User: The target is the anti-sigma regulatory factor (Ser/Thr protein kinase) from Stella.

Target sequence: MPAIVLPAEPASVSRLWDWLEVELAHLDLDATRRDAIRLCAEEIATNIVTHAYPDGPAGAQFTVGLDAGPPVALTFEDAGIAFDPTAHQAVPAAGRAEDLDIGGVGIRLVRGFAQGMAYGRAGGTNRLRLTFS

Starting minibinder: DDDDNDDFPDFVEKVQEVVKRRAKRFLKAIKHKDDDDIEDIAIKFLRILKSLIFFFMEQFADHSDDEEVKKEAKKRFLDILFWVRDFIKKFIKR

Co-folded model of the target and the binder:
């Protein structure tokens, strides 16, 4: 199963996007699944680089694995602070200017386009698995 | 009722055309600004378009009981999302 290890920094999001284009081209997937996988990966990687290391990454890394399936799956691992994207608390009322949650729309998009999303944390490591059926 | 199958493709096609036209107009309007400003503005605009496209997808899902129709709608809205993301990101990178 191919995997990539990336520094927890914004440039890695673009690098992941390009890496997935190459790796997914090796699989016989329709365009719909390829597009969903890349878009979801970008949103998750953006969350990791933005939120996992609030004091800065200090050389921290995250790992993305591609499981050819079936089902095709992505696995993200990082050693940042605990962050479970499958947990959602209160839903703020729309219409307040401060409530423009641009980051929150990313996780909702992942939930809408991935068939499954499973989170775990063990030994200081977040692990998120997305499946695409 | 089933004869209204044509309304679904027409709705999604209209959303796609509006989104594409708005994205093109927006990028033309900002292309003369400084490069640093262009990237920040274009990324914020992309987030707004993602929210709108997802909103339209959710509104459609709320008005449909047919699982196959909802599945097809998700595919088409995903195509719009990918196109708009790709179009704006390519503009930023030049």
């Amino acid at each position: 199963m191919p995997a990539i290890v990336l520094p927890a920094e914004p440039a890695s999001v673009s690098r992941l996007w390009d890496w997935l284009e190459v790796e997914l081209a090796h699989l016989d997937l329709d365009a719909t699944r390829r597009d969903a996988i890349r878009l979801c990966a970008e949103e998750i990687a953006t969350n990791i680089v933005t939120h996992a290391y609030p004091d800065g990454p200090a050389g921290a890394q995250f790992t993305v694995g591609l499981d050819a399936g079936p089902p095709v799956a992505l696995t993200f691992e990082d050693a940042g602070i605990a962050f479970d994207p499958t947990a959602h608390q209160a839903v703020p009322a729309a219409g307040r200017a401060e409530d423009l949650d641009i980051g929150g729309v990313g996780i909702r998009l992942v939930r809408g386009f991935a068939q499954g999303m499973a989170y775990g944390r063990a030994g200081g490591t977040n692990r998120l698995r997305l499946t695409f059926s | 009722d089933d004869d209204d199958n044509d309304d679904f493709p027409d709705f999604v096609e209209k959303v796609q055309e509006v989104v594409k036209r708005r994205a093109k107009r927006f990028l033309k309007a900002i292309k003369h600004k400084d490069d640093d400003d262009i990237e920040d503005i274009a990324i914020k605009f992309l987030r707004i378009l993602k929210s709108l496209i997802f909103f339209f997808m959710e509104q459609f899902a709320d008005h449909s009981d047919d699982e196959e129709v909802k599945k097809e709608a998700k595919k088409r809205f995903l195509d719009i999302l990918f196109w708009v993301r790709d179009f704006i990101k390519k503009f930023i990178k030049r």

Expert: All structures and binding outcomes here are predicted, not measured.

User: Do K33I and F54G make the predicted binding weaker?

Expert: Not weaker, about equivalent, so the starting design remains the current lead. Binder loop position 33 makes no steady contact either way. Glycine gives up most of binder Phe54's packing against target Arg108 and Leu109, but binder Glu58 now meets that arginine, perhaps compensating.

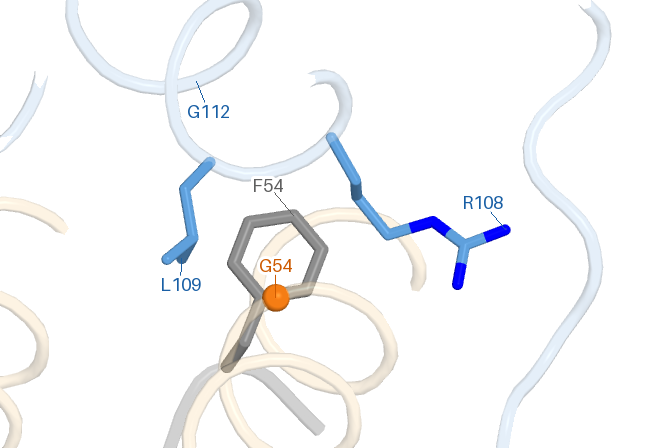
F54G beside target Arg108, Leu109 and Gly112, with the old side chain gray, the new orange and target residues blue. Dashes in these pictures mark polar contacts in a single prediction; the text follows the consensus of the predictions, so the two can differ.

User: Would predicted binding be better or worse after R47K, K50Q and L78N?

Expert: Far worse, and the variant cannot be placed reliably. Binder Arg47 only grazes target Ile102, but Q50 cannot keep the lysine's salt bridge to target Glu43. L78N puts a polar group where leucine fits against target Thr32, Asp35, Ala36, Leu39 and Phe113. Either loss could matter.

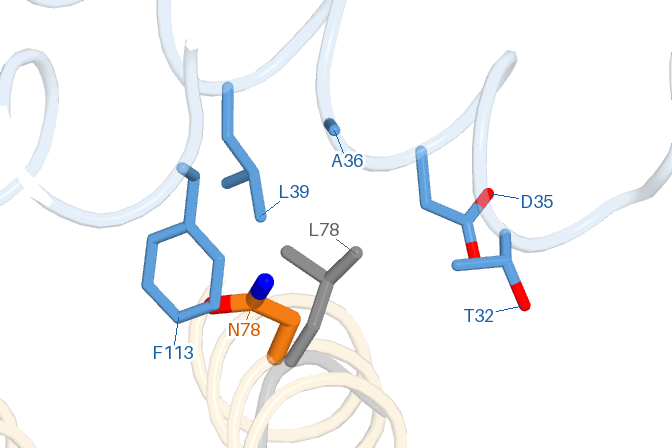
L78N, overlaid on the earlier pose, near target Thr32, Leu39 and Phe113.

User: Would K50R with F54G be expected to raise or lower binding?

Expert: Raise it, and this variant becomes the current lead. On binder helix 2, Arg50 forms salt bridges with target Glu42 and Glu43, where lysine reaches only Glu43. Binder Gly54 again sheds packing, and the pose shifts, bringing binder Arg22, Phe55 and Met57 against target Glu98, Arg108 and Gly112, respectively. Since F54G gives no gain alongside K33I, arginine's broader charged group is the likelier cause.

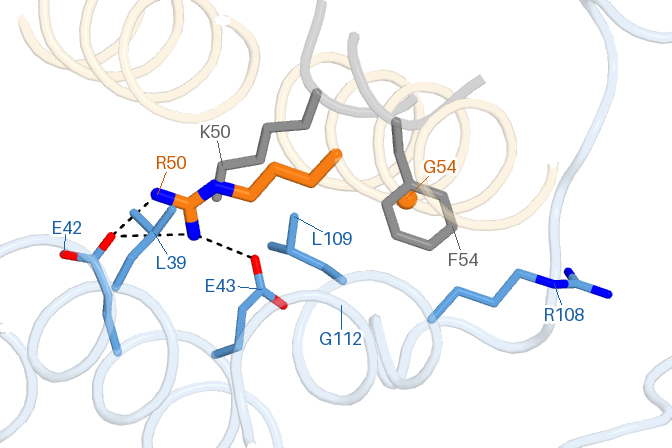
K50R and F54G with target Glu42, Glu43, Arg108 and Leu109.

User: Do D34P, S51N and F55H improve the predicted affinity?

Expert: Yes, it improves, and all three are carried forward. Binder Ser51 only brushes target Ile102, whereas asparagine rests against target Val105 and hydrogen-bonds to Arg108. Binder position 55 trades target Leu100 and Arg108 for Ala93, position 34 stays uninvolved, and binder Arg22 loses its contact. The hydrogen bond may explain the gain, though no replacement is isolated.

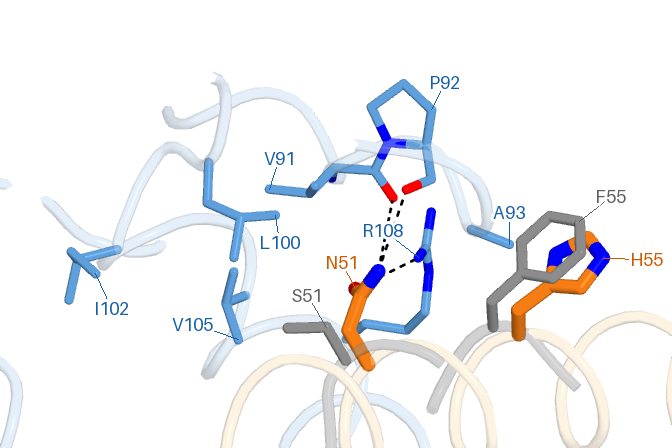
S51N and F55H near target Ala93, Val105 and Arg108.

User: Do R47Q, H55Y and F82W weaken the modelled binding?

Expert: Yes, it is weaker. Binder Arg47 engages target Glu43, Asn47 and Val105, while neutral glutamine loses the salt bridge and hydrogen bond, meeting only target Thr46. Binder Tyr55 moves onto target Leu100 and Arg108, and binder Asn51 loses its hydrogen bond. Binder Trp82 gains one to target Asp35 but leaves Leu39. The lost polar contacts plausibly outweigh the gains.

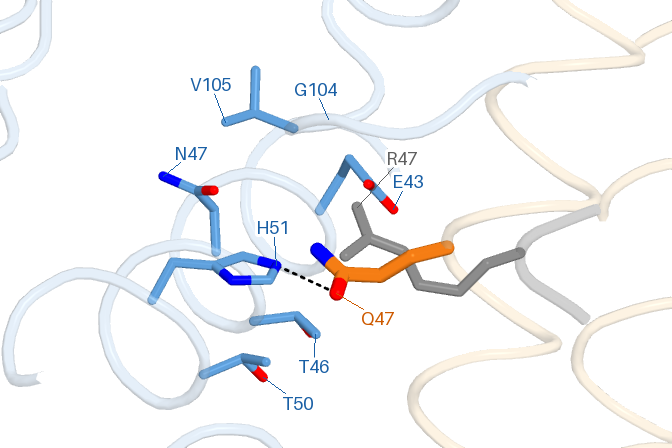
R47Q near target Glu43, Thr46, Asn47 and Val105.

User: Is binding predicted to be better or worse after I48S, K74N and L81Y?

Expert: Far worse, with no dependable pose. In the current lead, binder Ile48 lies against target Ala97 and Leu100, binder Lys74 hydrogen-bonds to target Gly112's backbone, and binder Leu81 nestles among target Leu39, Leu109 and Phe113. Tyrosine may be too bulky for that hydrophobic patch, though any of these replacements could contribute.

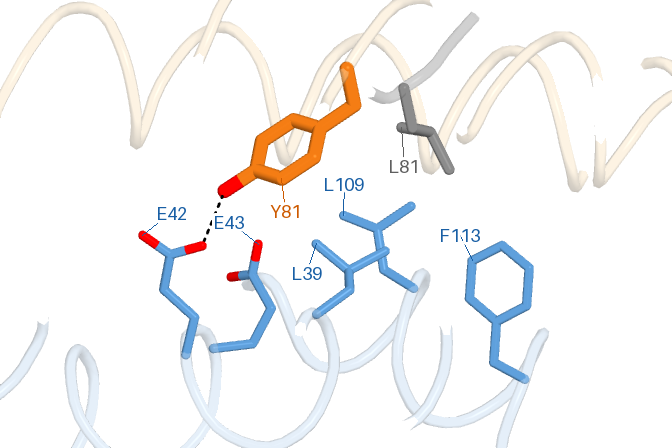
L81Y among target Leu39, Leu109 and Phe113.

User: Should L81F with R85L raise or lower the computed binding?

Expert: Lower it greatly, and the variant's placement is again uncertain. On binder helix 3, Arg85 lies against target Trp17 and forms a salt bridge with Glu42, which leucine cannot do. Phenylalanine may also crowd the space that binder Leu81 fills.

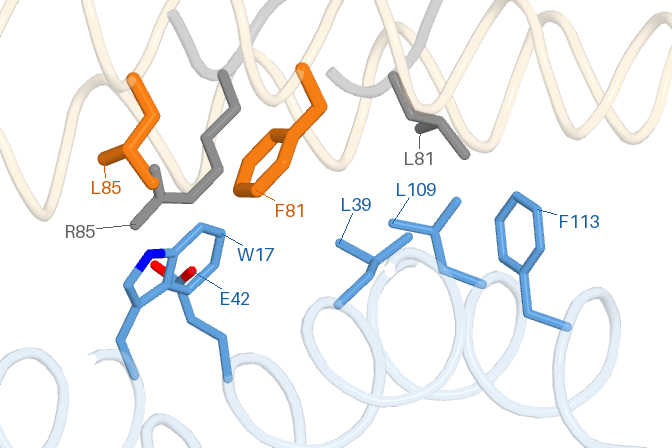
L81F and R85L with target Trp17, Leu39, Glu42 and Phe113.

User: Do L46R and I48L improve the expected affinity?

Expert: Yes, it improves, making this the current lead. Binder Leu46 has no steady contact, but arginine there forms a salt bridge with target Glu42. Binder position 48 moves from target Ala97 and Leu100 to Ile102, while binder Arg47 and Arg50 add contacts with target Glu43. More positive charge beside these glutamates probably helps, although I48L may contribute.

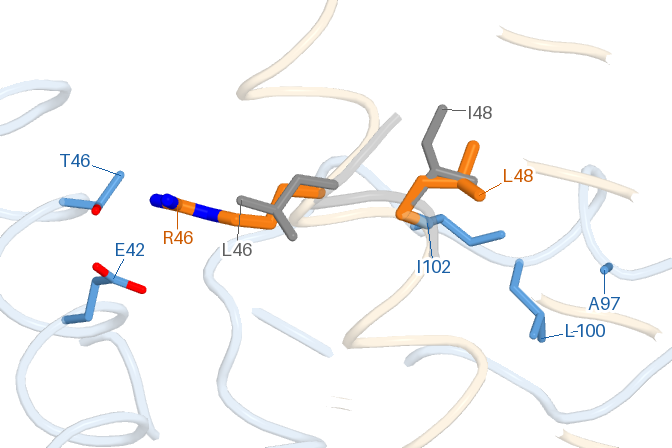
L46R and I48L near target Glu42, Ala97, Leu100 and Ile102.

User: Are V18A, R21K and K74I predicted to give a weaker binder?

Expert: Yes, a weaker one. Positions 18 and 21, on binder helix 1, make no steady contact before or after. Binder Lys74 now only skims target Gly112, Phe113 and Gln115. Isoleucine settles against Phe113, but the hydrogen bond from binder Asn51 to target Arg108 disappears, possibly a poor trade.

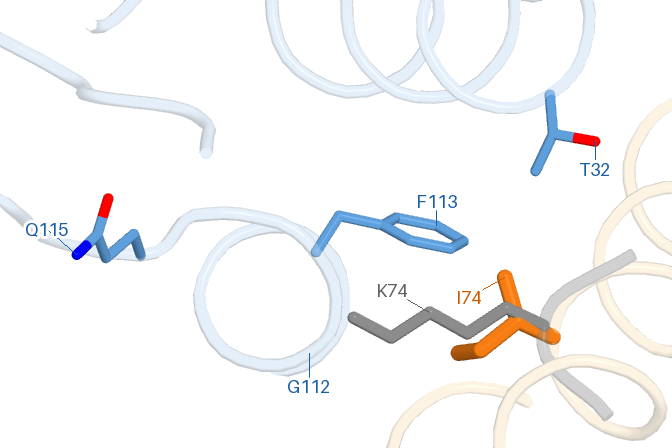
K74I beside target Gly112, Phe113 and Gln115.

User: With just R21K and K74I, is modelled binding better or worse than the current lead's?

Expert: Far worse. Binder Ile74 again meets target Phe113, and binder Asn51 again loses its hydrogen bond. The contacts do not explain why the drop is larger without V18A.

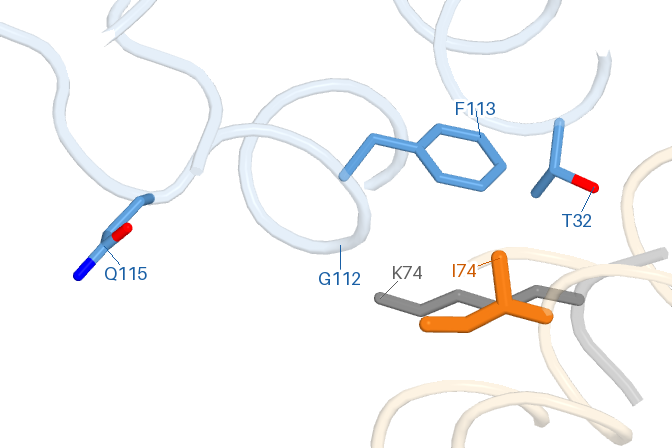
K74I with target Thr32, Gly112, Phe113 and Gln115.

User: Would R21K, I43F and K71Q be expected to raise or lower binding?

Expert: Lower it sharply. None of these binder positions has a steady contact beforehand, and only Phe43 gains any, against target Pro10, Val13, Thr46 and Val49. Binder Arg47 and Arg50 pick up contacts, but Arg47 loses target Glu43 and Val105. The added ring may be disturbing a more valuable charged network.

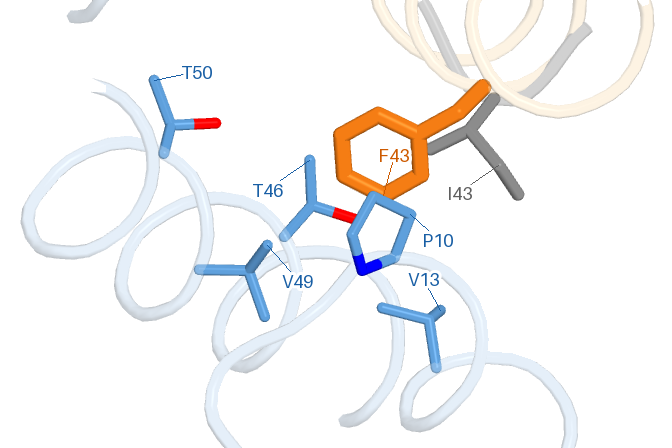
I43F near target Pro10, Val13, Thr46 and Val49, with the old binder overlaid on the new pose.

User: Do V18A and L78S improve the computed affinity?

Expert: No, it drops steeply. Binder Leu78 covers target Thr32, Asp35, Ala36 and Phe113, while small, polar serine retains only Phe113. Binder Asn51 also loses its hydrogen bond. With binder position 18 making no steady contact, lost packing is the likelier explanation.

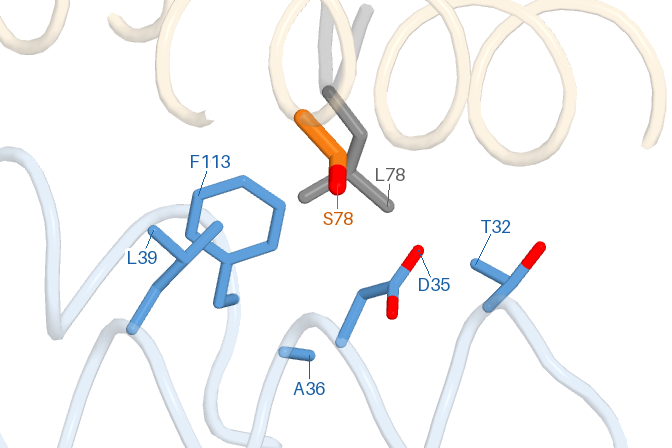
L78S near target Thr32, Asp35, Ala36 and Phe113.

User: Does I30L with L78S weaken the predicted binding?

Expert: Yes, greatly. Binder position 30 has no steady contact either way, and binder Ser78 again keeps only target Phe113. Binder Asn51 loses its bond to target Arg108, and binder His55 leaves target Ala93. A similar loss with a different companion replacement points to L78S.

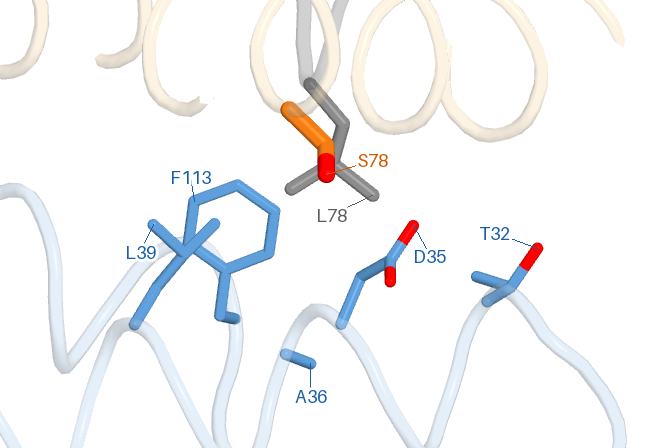
L78S beside target Ala36, Leu39 and Phe113.

User: Is binding expected to be better or worse after M57F and K71Q?

Expert: Far worse, and no trustworthy pose emerges. Binder Met57 fits against target Gly112 and Phe113, whereas binder Lys71 has no steady partner. A rigid ring may suit that surface less well than flexible methionine.

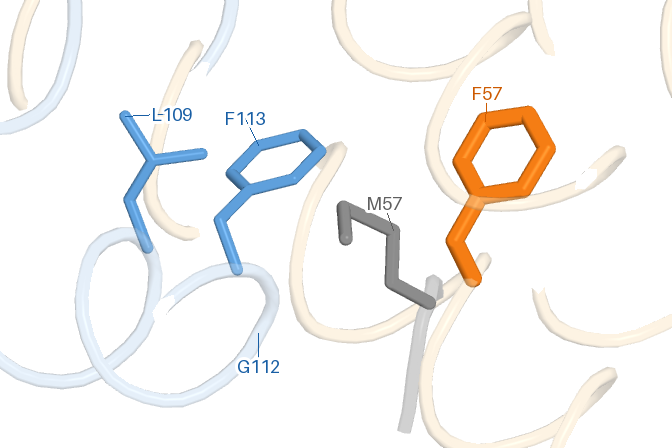
M57F, overlaid on the earlier pose, near target Leu109, Gly112 and Phe113.

User: Would L52I, M57F and L78S raise or lower the modelled binding?

Expert: Lower it by a wide margin. Binder Ile52 gains target Ala97, and binder Phe57 retains target Gly112 and Phe113, but L78S again shrinks the packing. The pose shifts, breaking binder Arg46's salt bridge and hydrogen bonds from binder Arg47 and Asn51. The ring can apparently fit, though perhaps at a cost elsewhere, and L78S could itself account for the drop.

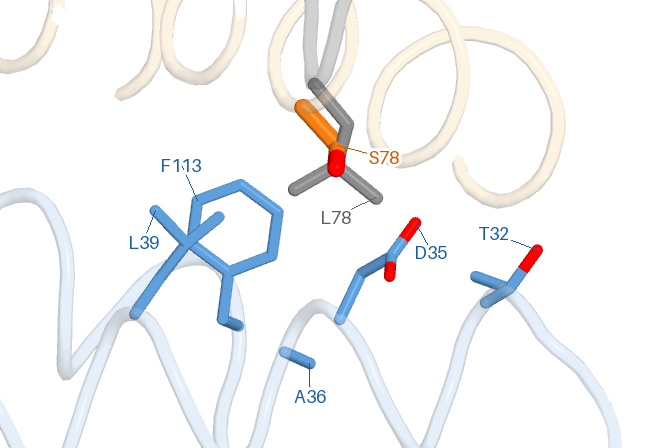
L78S with target Thr32, Asp35 and Phe113.

User: Do R47W, E58A and K75E improve the predicted affinity?

Expert: No, it falls a long way. Binder Trp47 touches target Ile102 in place of arginine's network around target Glu43 and Asn47. E58A removes a salt bridge to target Arg108, while binder position 75 only grazes target Thr32 either way. Binder Arg46, Arg50 and Asn51 lose contacts too, suggesting that the polar interactions support one another.

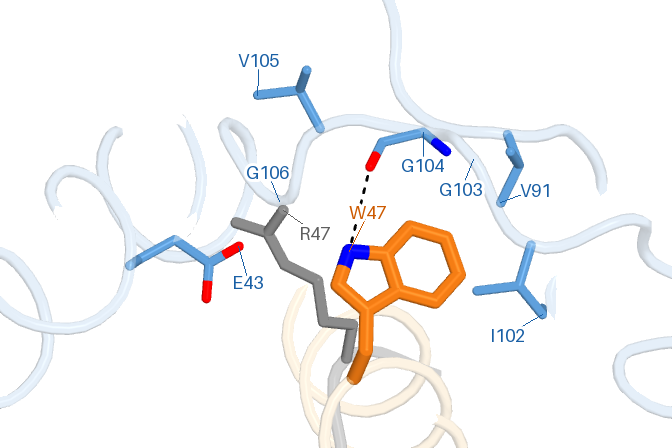
R47W near target Glu43, Ile102 and Val105.

User: Which design is best overall, and what does this target want?

Expert: The current lead, carrying D34P, L46R, I48L, K50R, S51N, F54G and F55H, is predicted to bind far better than the start, with a confidently modelled interface.

Its sequence: DDDDNDDFPDFVEKVQEVVKRRAKRFLKAIKHKPDDDIEDIAIKFRRLLRNLIGHFMEQFADHSDDEEVKKEAKKRFLDILFWVRDFIKKFIKR

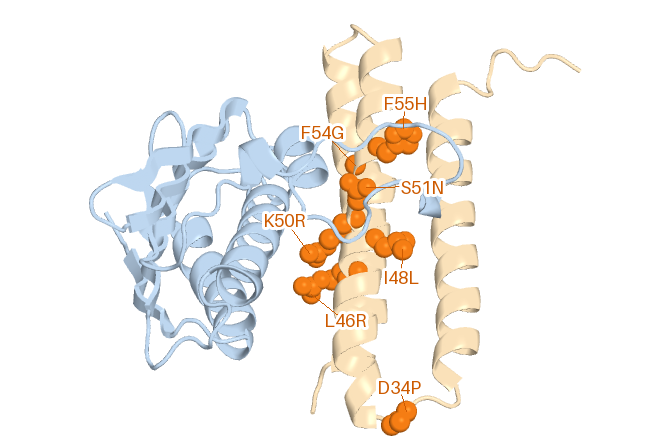
The final complex, with the target pale blue, the binder pale orange and changed side chains as orange spheres.

The predictions favor arginines at binder positions 46, 47, 50 and 85, facing target Glu42 and Glu43. They also favor polar partners for target Arg108: a hydrogen bond from binder Asn51 and a salt bridge from binder Glu58. Binder Leu48 and His55 add packing against target loop residues Ile102 and Ala93.

Across the surface formed by target Trp17, Ala36, Leu39, Leu109 and Phe113, they favor well-fitted hydrophobic side chains: binder Met57, Leu78, Leu81 and Phe82. They argue against small polar residues at binder position 78 and against removing the paired charges. More tentatively, since the replacements come in groups, they disfavor aromatic rings at binder positions 43, 57 and 81 and isoleucine at 74.